The target is a DUF6593 domain-containing protein from the fungus Coprinopsis. The site in question is made mostly of loops, with parts of neighboring strands and a short stretch of helix. The binder is a nanobody, whose variable loops are called CDR1, CDR2 and CDR3. All structures and outcomes here come from a prediction model, and real binding may differ.

Target: MADSSNSNLRYLILTPDNPCNTTITDQETGEKVYTVKTEHPDHSYTKVTRVSDGELIASWQWREIRSDLLTLGKAPPVSSSGWLRKSKIPFVHSVYFDDDQKREYTWKGNAPGETLELYTKGKKNPIAQFKKQFRYTDRKQTPPQEVNIPAKLTLDPRAFEIQDLVVISFLLLEKERRIRDASASLMADSLAVPDFNGDYGSGRQPRK

Starting nanobody: EVQLVESGGGLVQAGGSLRLSCVASGIIIEEDVIAWYRQPPGNERDWVATIVETKIYYADSVKGRFTVSRDNAKNTLYLQMNSLEPEDTATYYCWDSDENIWGQGTLVTVSS

Modelled complex:
């Protein structure tokens, strides 16, 4: 039953599995590392705070048509697409960003049905990988047990050198793709299931 | 296609003024987050100013001396540079952060 963890990896747990409103904890120590909160008075703003020193490391104003308006630390605001640069090659869904030393990183898996994986130039294996929350019934137990695997961002040593930027870029991309994917999935699911639960808790949505 | 074209650079003595232009095509400059950057010789690009809708942000090094304005009818962003110092010598670029497009740059040289 016991699994050994790779001691070179860091595991960041999202609770809940919501890139816009979550607490990110270190799985090994249980300590909070980031808080992610979205505030709503007249615009939706997401703020990422590093818990260790209380620093606001990033914030972004949600925009409907254009990419979000991103502020990294104390830098001037930019469109998030100016930092997270999408490939212009048709059907290539890679997203690139640079760290403070101008080293380029690539998020792959930004396509529907895939999961995000981060790469550095020239390496075959990802340096970070995200897995969504997953629930299943373990029927090998008596009685059967419900198992909840929490949402987890796994970082190797290269990724945790730039951990703040990995987390910020991940949260932005995962928000974007969930909004994109949920809309497509919701439409298909509505046609197939008359009493689809997808609109519970949000109230009645206007038809558009 | 989206293009940004800077102009107005040149040689000026310390204490002088220049006005740079950034003419956009393929976008509506009013709707995008546009910035001015500069690259001193042999150095990395430094941020100068950003315009977001009607709000304008300036780097501390240029605040009070540089002014950004926009002519929406001409789809043009301006950088008015006053009280120029030799340290302002650089190639000046405009950048559309929504499209991730840079202009070709215009050289400003401030002699002492």
């Amino acid at each position: 039953m016991a699994d050994s963890s790779n001691s070179n990896l860091r595991y960041l747990i999202l609770t809940p599995d919501n890139p816009c409103n979550t607490t990110i904890t270190d799985q090994e120590t249980g300590e909070k590392v980031y808080t992610v909160k979205t505030e709503h008075p007249d615009h939706s703003y997401t703020k990422v705070t590093r818990v260790s020193d209380g620093e606001l490391i990033a914030s972004w104003q949600w925009r409907e048509i254009r990419s979000d308006l991103l502020t990294l630390g104390k830098a001037p605001p930019v469109s998030s697409s100016g930092w997270l640069r999408k490939s212009k090659i048709p059907f290539v869904h890679s997203v690139y960003f640079d760290d403070d030393q101008k080293r380029e990183y690539t998020w792959k898996g930004n396509a529907p049905g895939e999961t995000l994986e981060l790469y550095t130039k020239g390496k075959k294996n990802p340096i970070a990988q995200f897995k969504k929350q997953f629930r299943y019934t373990d029927r090998k137990q008596t009685p059967p047990q419900e198992v909840n695997i929490p949402a987890k961002l796994t970082l190797d040593p290269r990724a945790f050198e730039i951990q703040d930027l990995v987390v910020i870029s991940f949260l932005l991309l995962e928000k974007e793709r969930r909004i994109r994917d949920a809309s497509a999935s919701l439409m298909a699911d509505s046609l197939a299931v008359p009493d689809f639960n997808g609109d519970y808790g949000s109230g009645r949505q206007p038809r558009k | 296609e989206v293009q940004l074209v800077e102009s107005g650079g040149g040689l000026v003595q310390a204490g002088g003024s220049l006005r740079l232009s950034c003419v956009a095509s393929g976008i509506i400059i009013e709707e995008d987050v546009i910035a001015w950057y500069r690259q001193p010789p042999g150095n990395e690009r430094d941020w100068v100013a950003t315009i977001v809708e009607t709000k304008i942000y300036y780097a501390d090094s240029v605040k009070g001396r540089f002014t950004v304005s926009r002519d929406n009818a001409k789809n043009t962003l301006y950088l008015q540079m006053n009280s120029l110092e030799p340290e302002d010598t650089a190639t000046y670029y405009c950048w559309d952060s929504d499209e991730n497009i840079w202009g070709q740059g215009t050289l400003v040289t401030v002699s002492s």

Residues are numbered sequentially along each chain, without an antibody numbering scheme. Each round mutates the nanobody and compares the result with the parent sequence, the best design so far.

Round 1 tries Y57K/S97R, in CDR2 and CDR3. The starting nanobody has no reliable placement on the target, so neither Tyr57 nor Ser97 has known partners. The calculation disfavors the pair. The variant's placement is uncertain too, leaving no contacts to explain why.

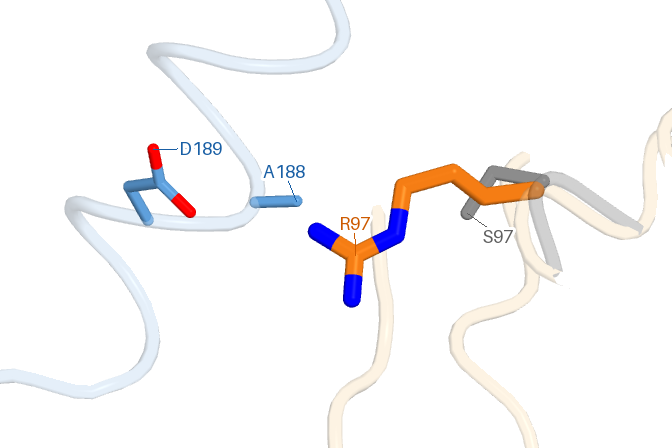
S97R near target Ala188 and Asp189, with the old binder overlaid on the new pose, the old side chain gray, the new one orange and target residues blue. Each close-up shows one of several predicted models, with close polar atoms joined by dashes; only those that persist from model to model count as bonds in the text.

Round 2 returns to the start with V52P/S97Y, where CDR2's Val52 likewise has no known partners. This is expected to be a weaker binder. It also lacks a dependable pose, so the cause stays open.

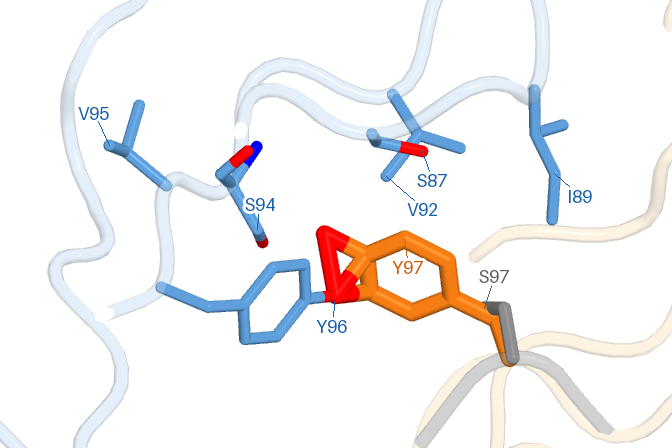
S97Y near target Ile89, Val92 and Tyr96, with the old binder overlaid on the new pose.

In round 3, K55Q/I56E replaces Lys55 and Ile56, CDR2 neighbors with no established contacts. The calculation favors it, and it becomes the parent sequence. The nanobody now has a credible pose, although neither new residue touches the target consistently. Losing a positive charge and adding a negative one may suit this arginine-rich site, but no direct contact explains the gain.

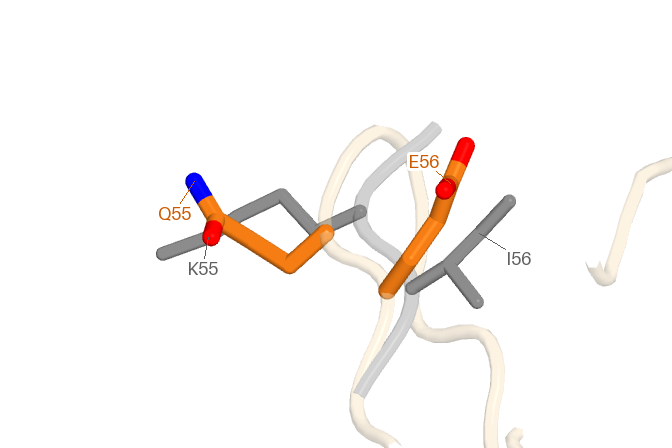
K55Q/I56E, with no target residue close enough to be drawn.

Round 4 makes Y57F/S97R. In the parent sequence, Tyr57 rests against target Pro77, while Ser97 hydrogen-bonds to the backbone of target Ser79 and uses its own backbone to bond with Ser81 and Gly82. A much weaker binder is expected, and the pose becomes uncertain. Arginine is probably too long for a position so close to the target's main chain.

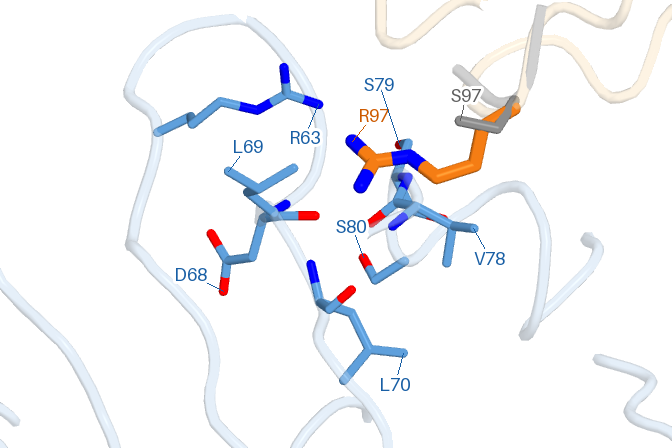
S97R near target Arg63, Val78 and Ser79, with the variant overlaid on the earlier pose.

Round 5 combines T54D/Y57F. CDR2's Thr54 has no stable partner, and Tyr57 lies on target Pro77. This pair is favored by the calculation and carried forward. Phe57 keeps the proline contact, Asp54 makes no lasting contact, and the nanobody's Asp98 gains a salt bridge to target Arg66. Either mutation could be responsible, but phenylalanine's acceptance here points to S97R as the problem in round 4.

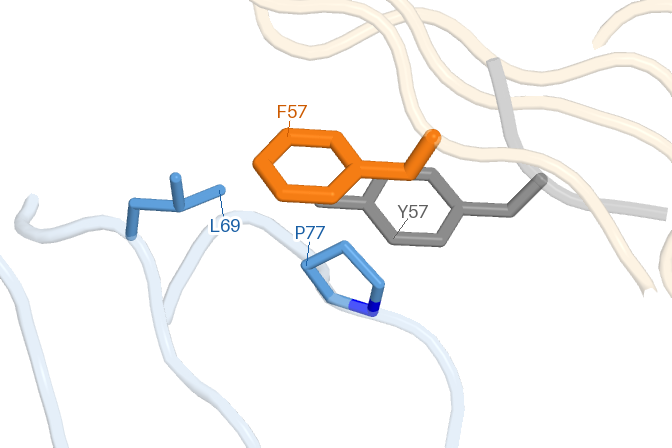
Y57F beside target Leu69 and Pro77.

Round 6 tests E31D/D98N. Glu31, in CDR1, hydrogen-bonds through its backbone to target Arg63. Asp98, in CDR3, forms salt bridges with target Arg63 and Arg66 and a hydrogen bond with Ser79. The variant is expected to bind more weakly. Asp31 keeps the backbone bond and adds packing against Ile65 and Arg66, while Asn98 holds on to Ser79 but loses the salt bridges. Elsewhere, the nanobody's Trp47 and Val52 gain contacts and its Trp95 leaves target Gly82. The missing charge is a likely cost, since asparagine has aspartate's shape but is neutral.

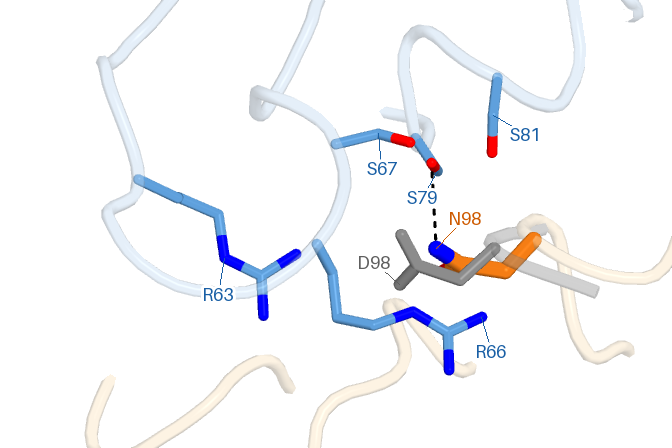
D98N near target Arg63, Arg66 and Ser79.

Round 7 stays within CDR1 with E31L/V33I. Glu31 has its backbone bond to target Arg63, and Val33 nestles against Leu69, Val78 and Ser79. The calculation disfavors the change. Leu31 keeps the bond and touches Ile65, and Ile33 additionally reaches Arg63, but the nanobody's Trp95 again loses target Gly82. Extra bulk may disturb a snug fit, or the lost negative charge may matter.

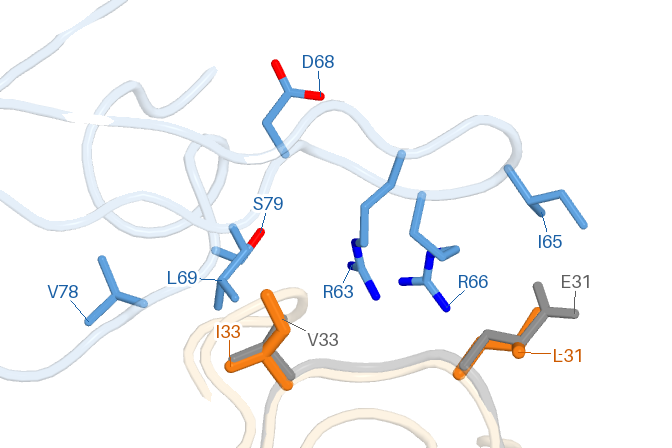
E31L/V33I among target Arg63, Ile65, Leu69 and Val78.

E31D/V52A, in round 8, shortens Glu31, whose backbone meets target Arg63, and Val52, which sits against target Leu69. A weaker binder is expected. Both contacts persist, so they do not account for the result, though alanine offers the leucine less nonpolar surface.

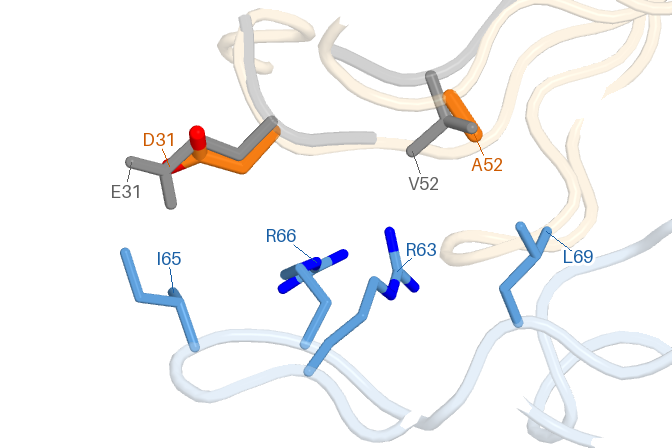
E31D/V52A near target Arg63, Arg66 and Leu69.

Round 9 restores the starting residues at two positions with Q55K/F57Y. Gln55 only grazes target Gln61 and Leu69, and Phe57 covers Pro77. The calculation strongly disfavors this. Tyr57 still meets the proline, but Lys55 finds no regular partner. The nanobody's Val33 also loses target Ser79, and its Asp98 loses the salt bridge to Arg66. A positive charge near a basic site, or a hydroxyl near a nonpolar patch, could be shifting the fit.

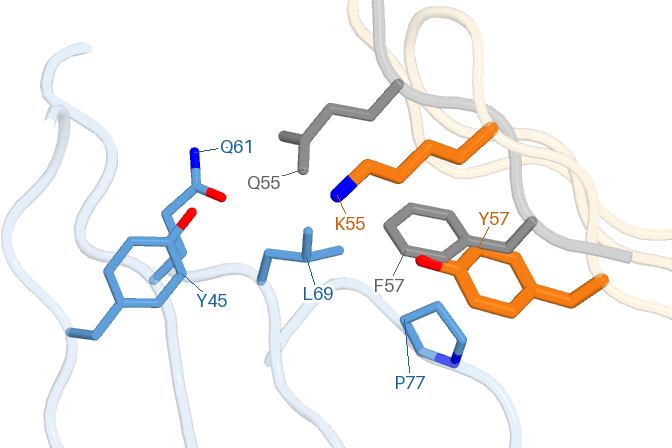
Q55K/F57Y near target Tyr45, Gln61, Leu69 and Pro77.

Round 10 brings F57Q/E99D. Phe57 lies against target Pro77, and CDR3's Glu99 forms a salt bridge with Arg66. This one is expected to be a far weaker binder. Gln57 still touches the proline, but Asp99 merely brushes Lys88, and both it and the nanobody's Asp98 lack the salt bridge to Arg66. Aspartate may be too short to stand in for glutamate, and glutamine is probably a poor substitute for a ring.

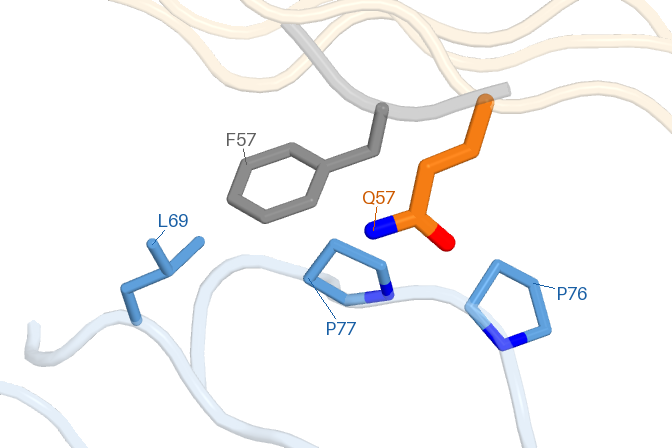
F57Q beside target Leu69, Pro76 and Pro77.

In round 11, D98Y/N100R alters CDR3, where Asp98 engages target Arg63, Arg66 and Ser79, and Asn100 just skims Arg85. The calculation heavily disfavors it, and no reliable pose remains. Removing an acid and adding an arginine plausibly works against a positively charged surface.

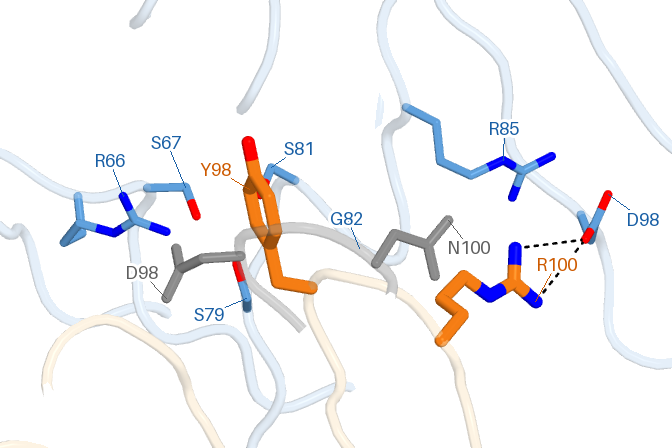
D98Y/N100R near target Arg66, Ser79, Ser81 and Arg85.

Round 12 makes T50I/S97K. CDR2's Thr50 lightly touches target Pro77, and Ser97 bonds to the backbone of Ser79 and Gly82. Much weaker binding is expected, with the nanobody's placement now unclear. Lysine may crowd the target's main chain as arginine seems to, although Ile50 could contribute.

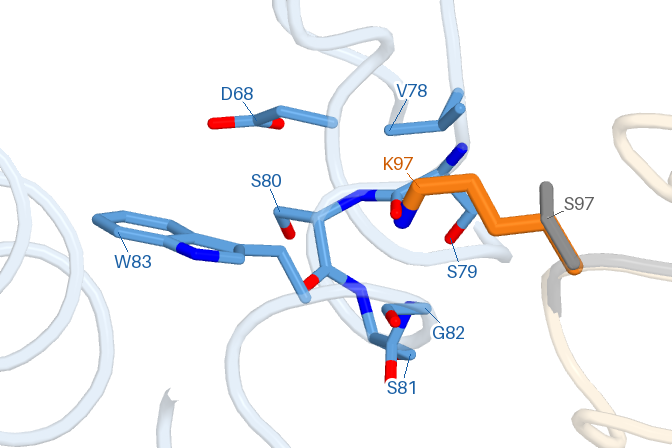
S97K near target Val78, Ser79 and Gly82, with the variant overlaid on the earlier pose.

Round 13 changes CDR1 with D32P/V33L. Asp32 forms a salt bridge with target Arg66, and Val33 contacts Leu69, Val78 and Ser79. The variant is strongly disfavored by the calculation and cannot be placed with confidence. Proline removes the charge and constrains the loop, while leucine needs more room than valine, so either might upset the fit.

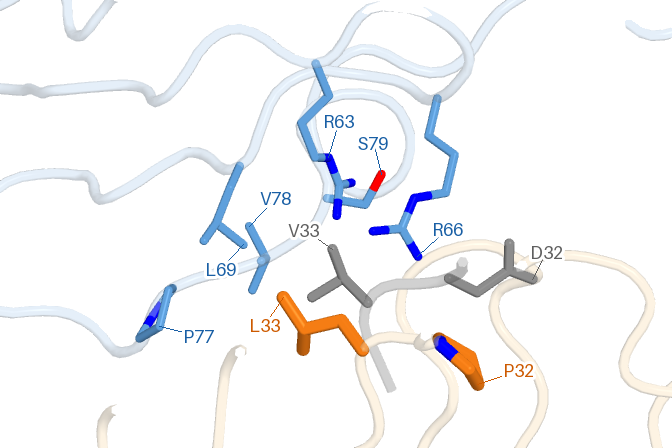
D32P/V33L near target Arg66, Leu69 and Val78.

Round 14 tries E53D/F57W in CDR2. Glu53 has no consistent partner, and Phe57 rests on target Pro77. The result is expected to be a much stronger binder and becomes the parent sequence. Asp53 also makes no lasting contact, while Trp57 spans both Pro77 and Leu69. The larger ring probably covers this nonpolar patch more fully, though a contribution from Asp53 cannot be excluded.

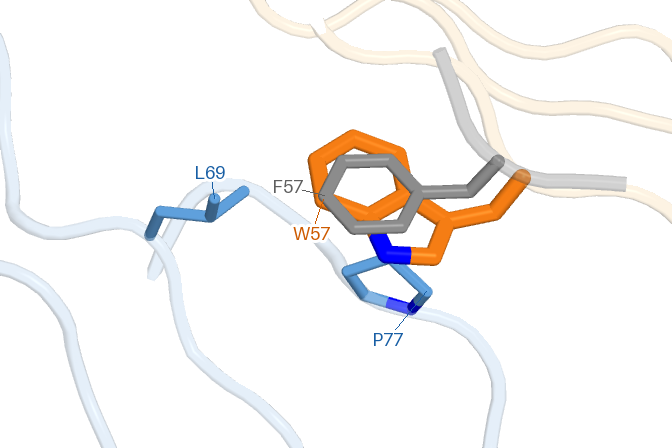
F57W beside target Leu69 and Pro77.

Round 15 tests V33F/S97T. Val33 sits against target Leu69, Val78 and Ser79, and Ser97 bonds to the backbone of Ser79 and Gly82. The calculation disfavors this by a wide margin, and the pose is no longer dependable. Both side chains grow in what appear to be tight spaces, and their effects cannot be separated.

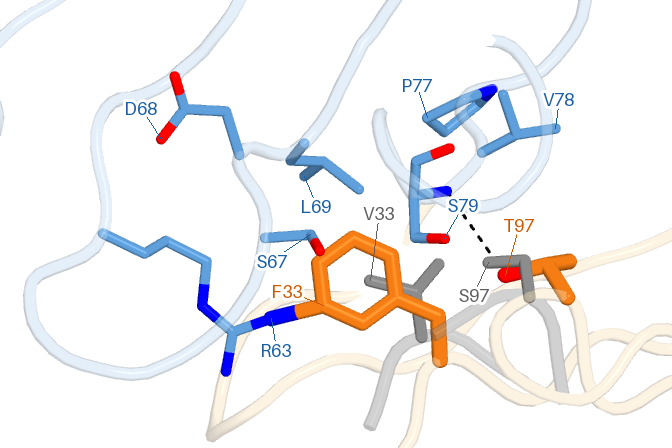
V33F/S97T near target Leu69, Val78 and Ser79.

The best design is the one from round 14, carrying E53D/T54D/K55Q/I56E/Y57W relative to the start, all in CDR2. It has a confidently modelled interface and is expected to be a far stronger binder than the starting nanobody.

Final nanobody: EVQLVESGGGLVQAGGSLRLSCVASGIIIEEDVIAWYRQPPGNERDWVATIVDDQEWYADSVKGRFTVSRDNAKNTLYLQMNSLEPEDTATYYCWDSDENIWGQGTLVTVSS

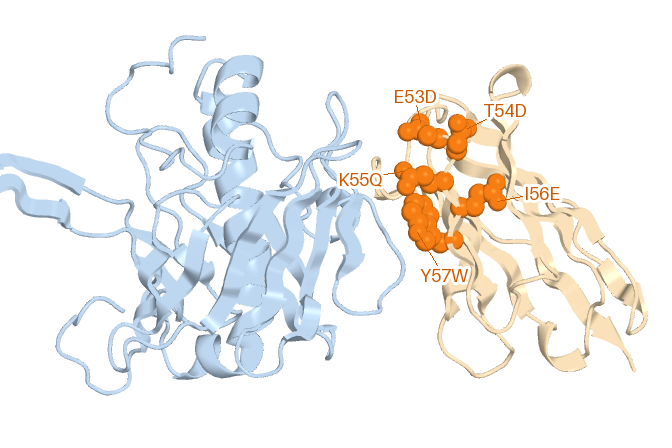
The whole final complex, with the target pale blue, the nanobody pale orange and side chains that differ from the start as orange spheres.

For this target, the predictions favor nonpolar cover for its Leu69, Pro76, Pro77 and Val78. The nanobody supplies a broad tryptophan ring at 57, compact valines at 33 and 52, Trp95 against Val78 and Gly82, and the framework's Trp47 against Pro76. They also favor acids facing the target's arginines: Asp32 and Glu99 pair with Arg66, and Asp98 with Arg63. Hydrogen bonds complete the interface, from a small serine at 97 to the target's backbone, from Gln55 to target Gln61, and from Glu31's backbone to target Arg63.

The predictions argue against enlarging positions 33 or 97, removing the acids at 32 and 98, shortening Glu99, giving up the ring at 57, or adding positive charge near the site. Because every mutation was made alongside another, these preferences are inferred from patterns across rounds, and none is isolated.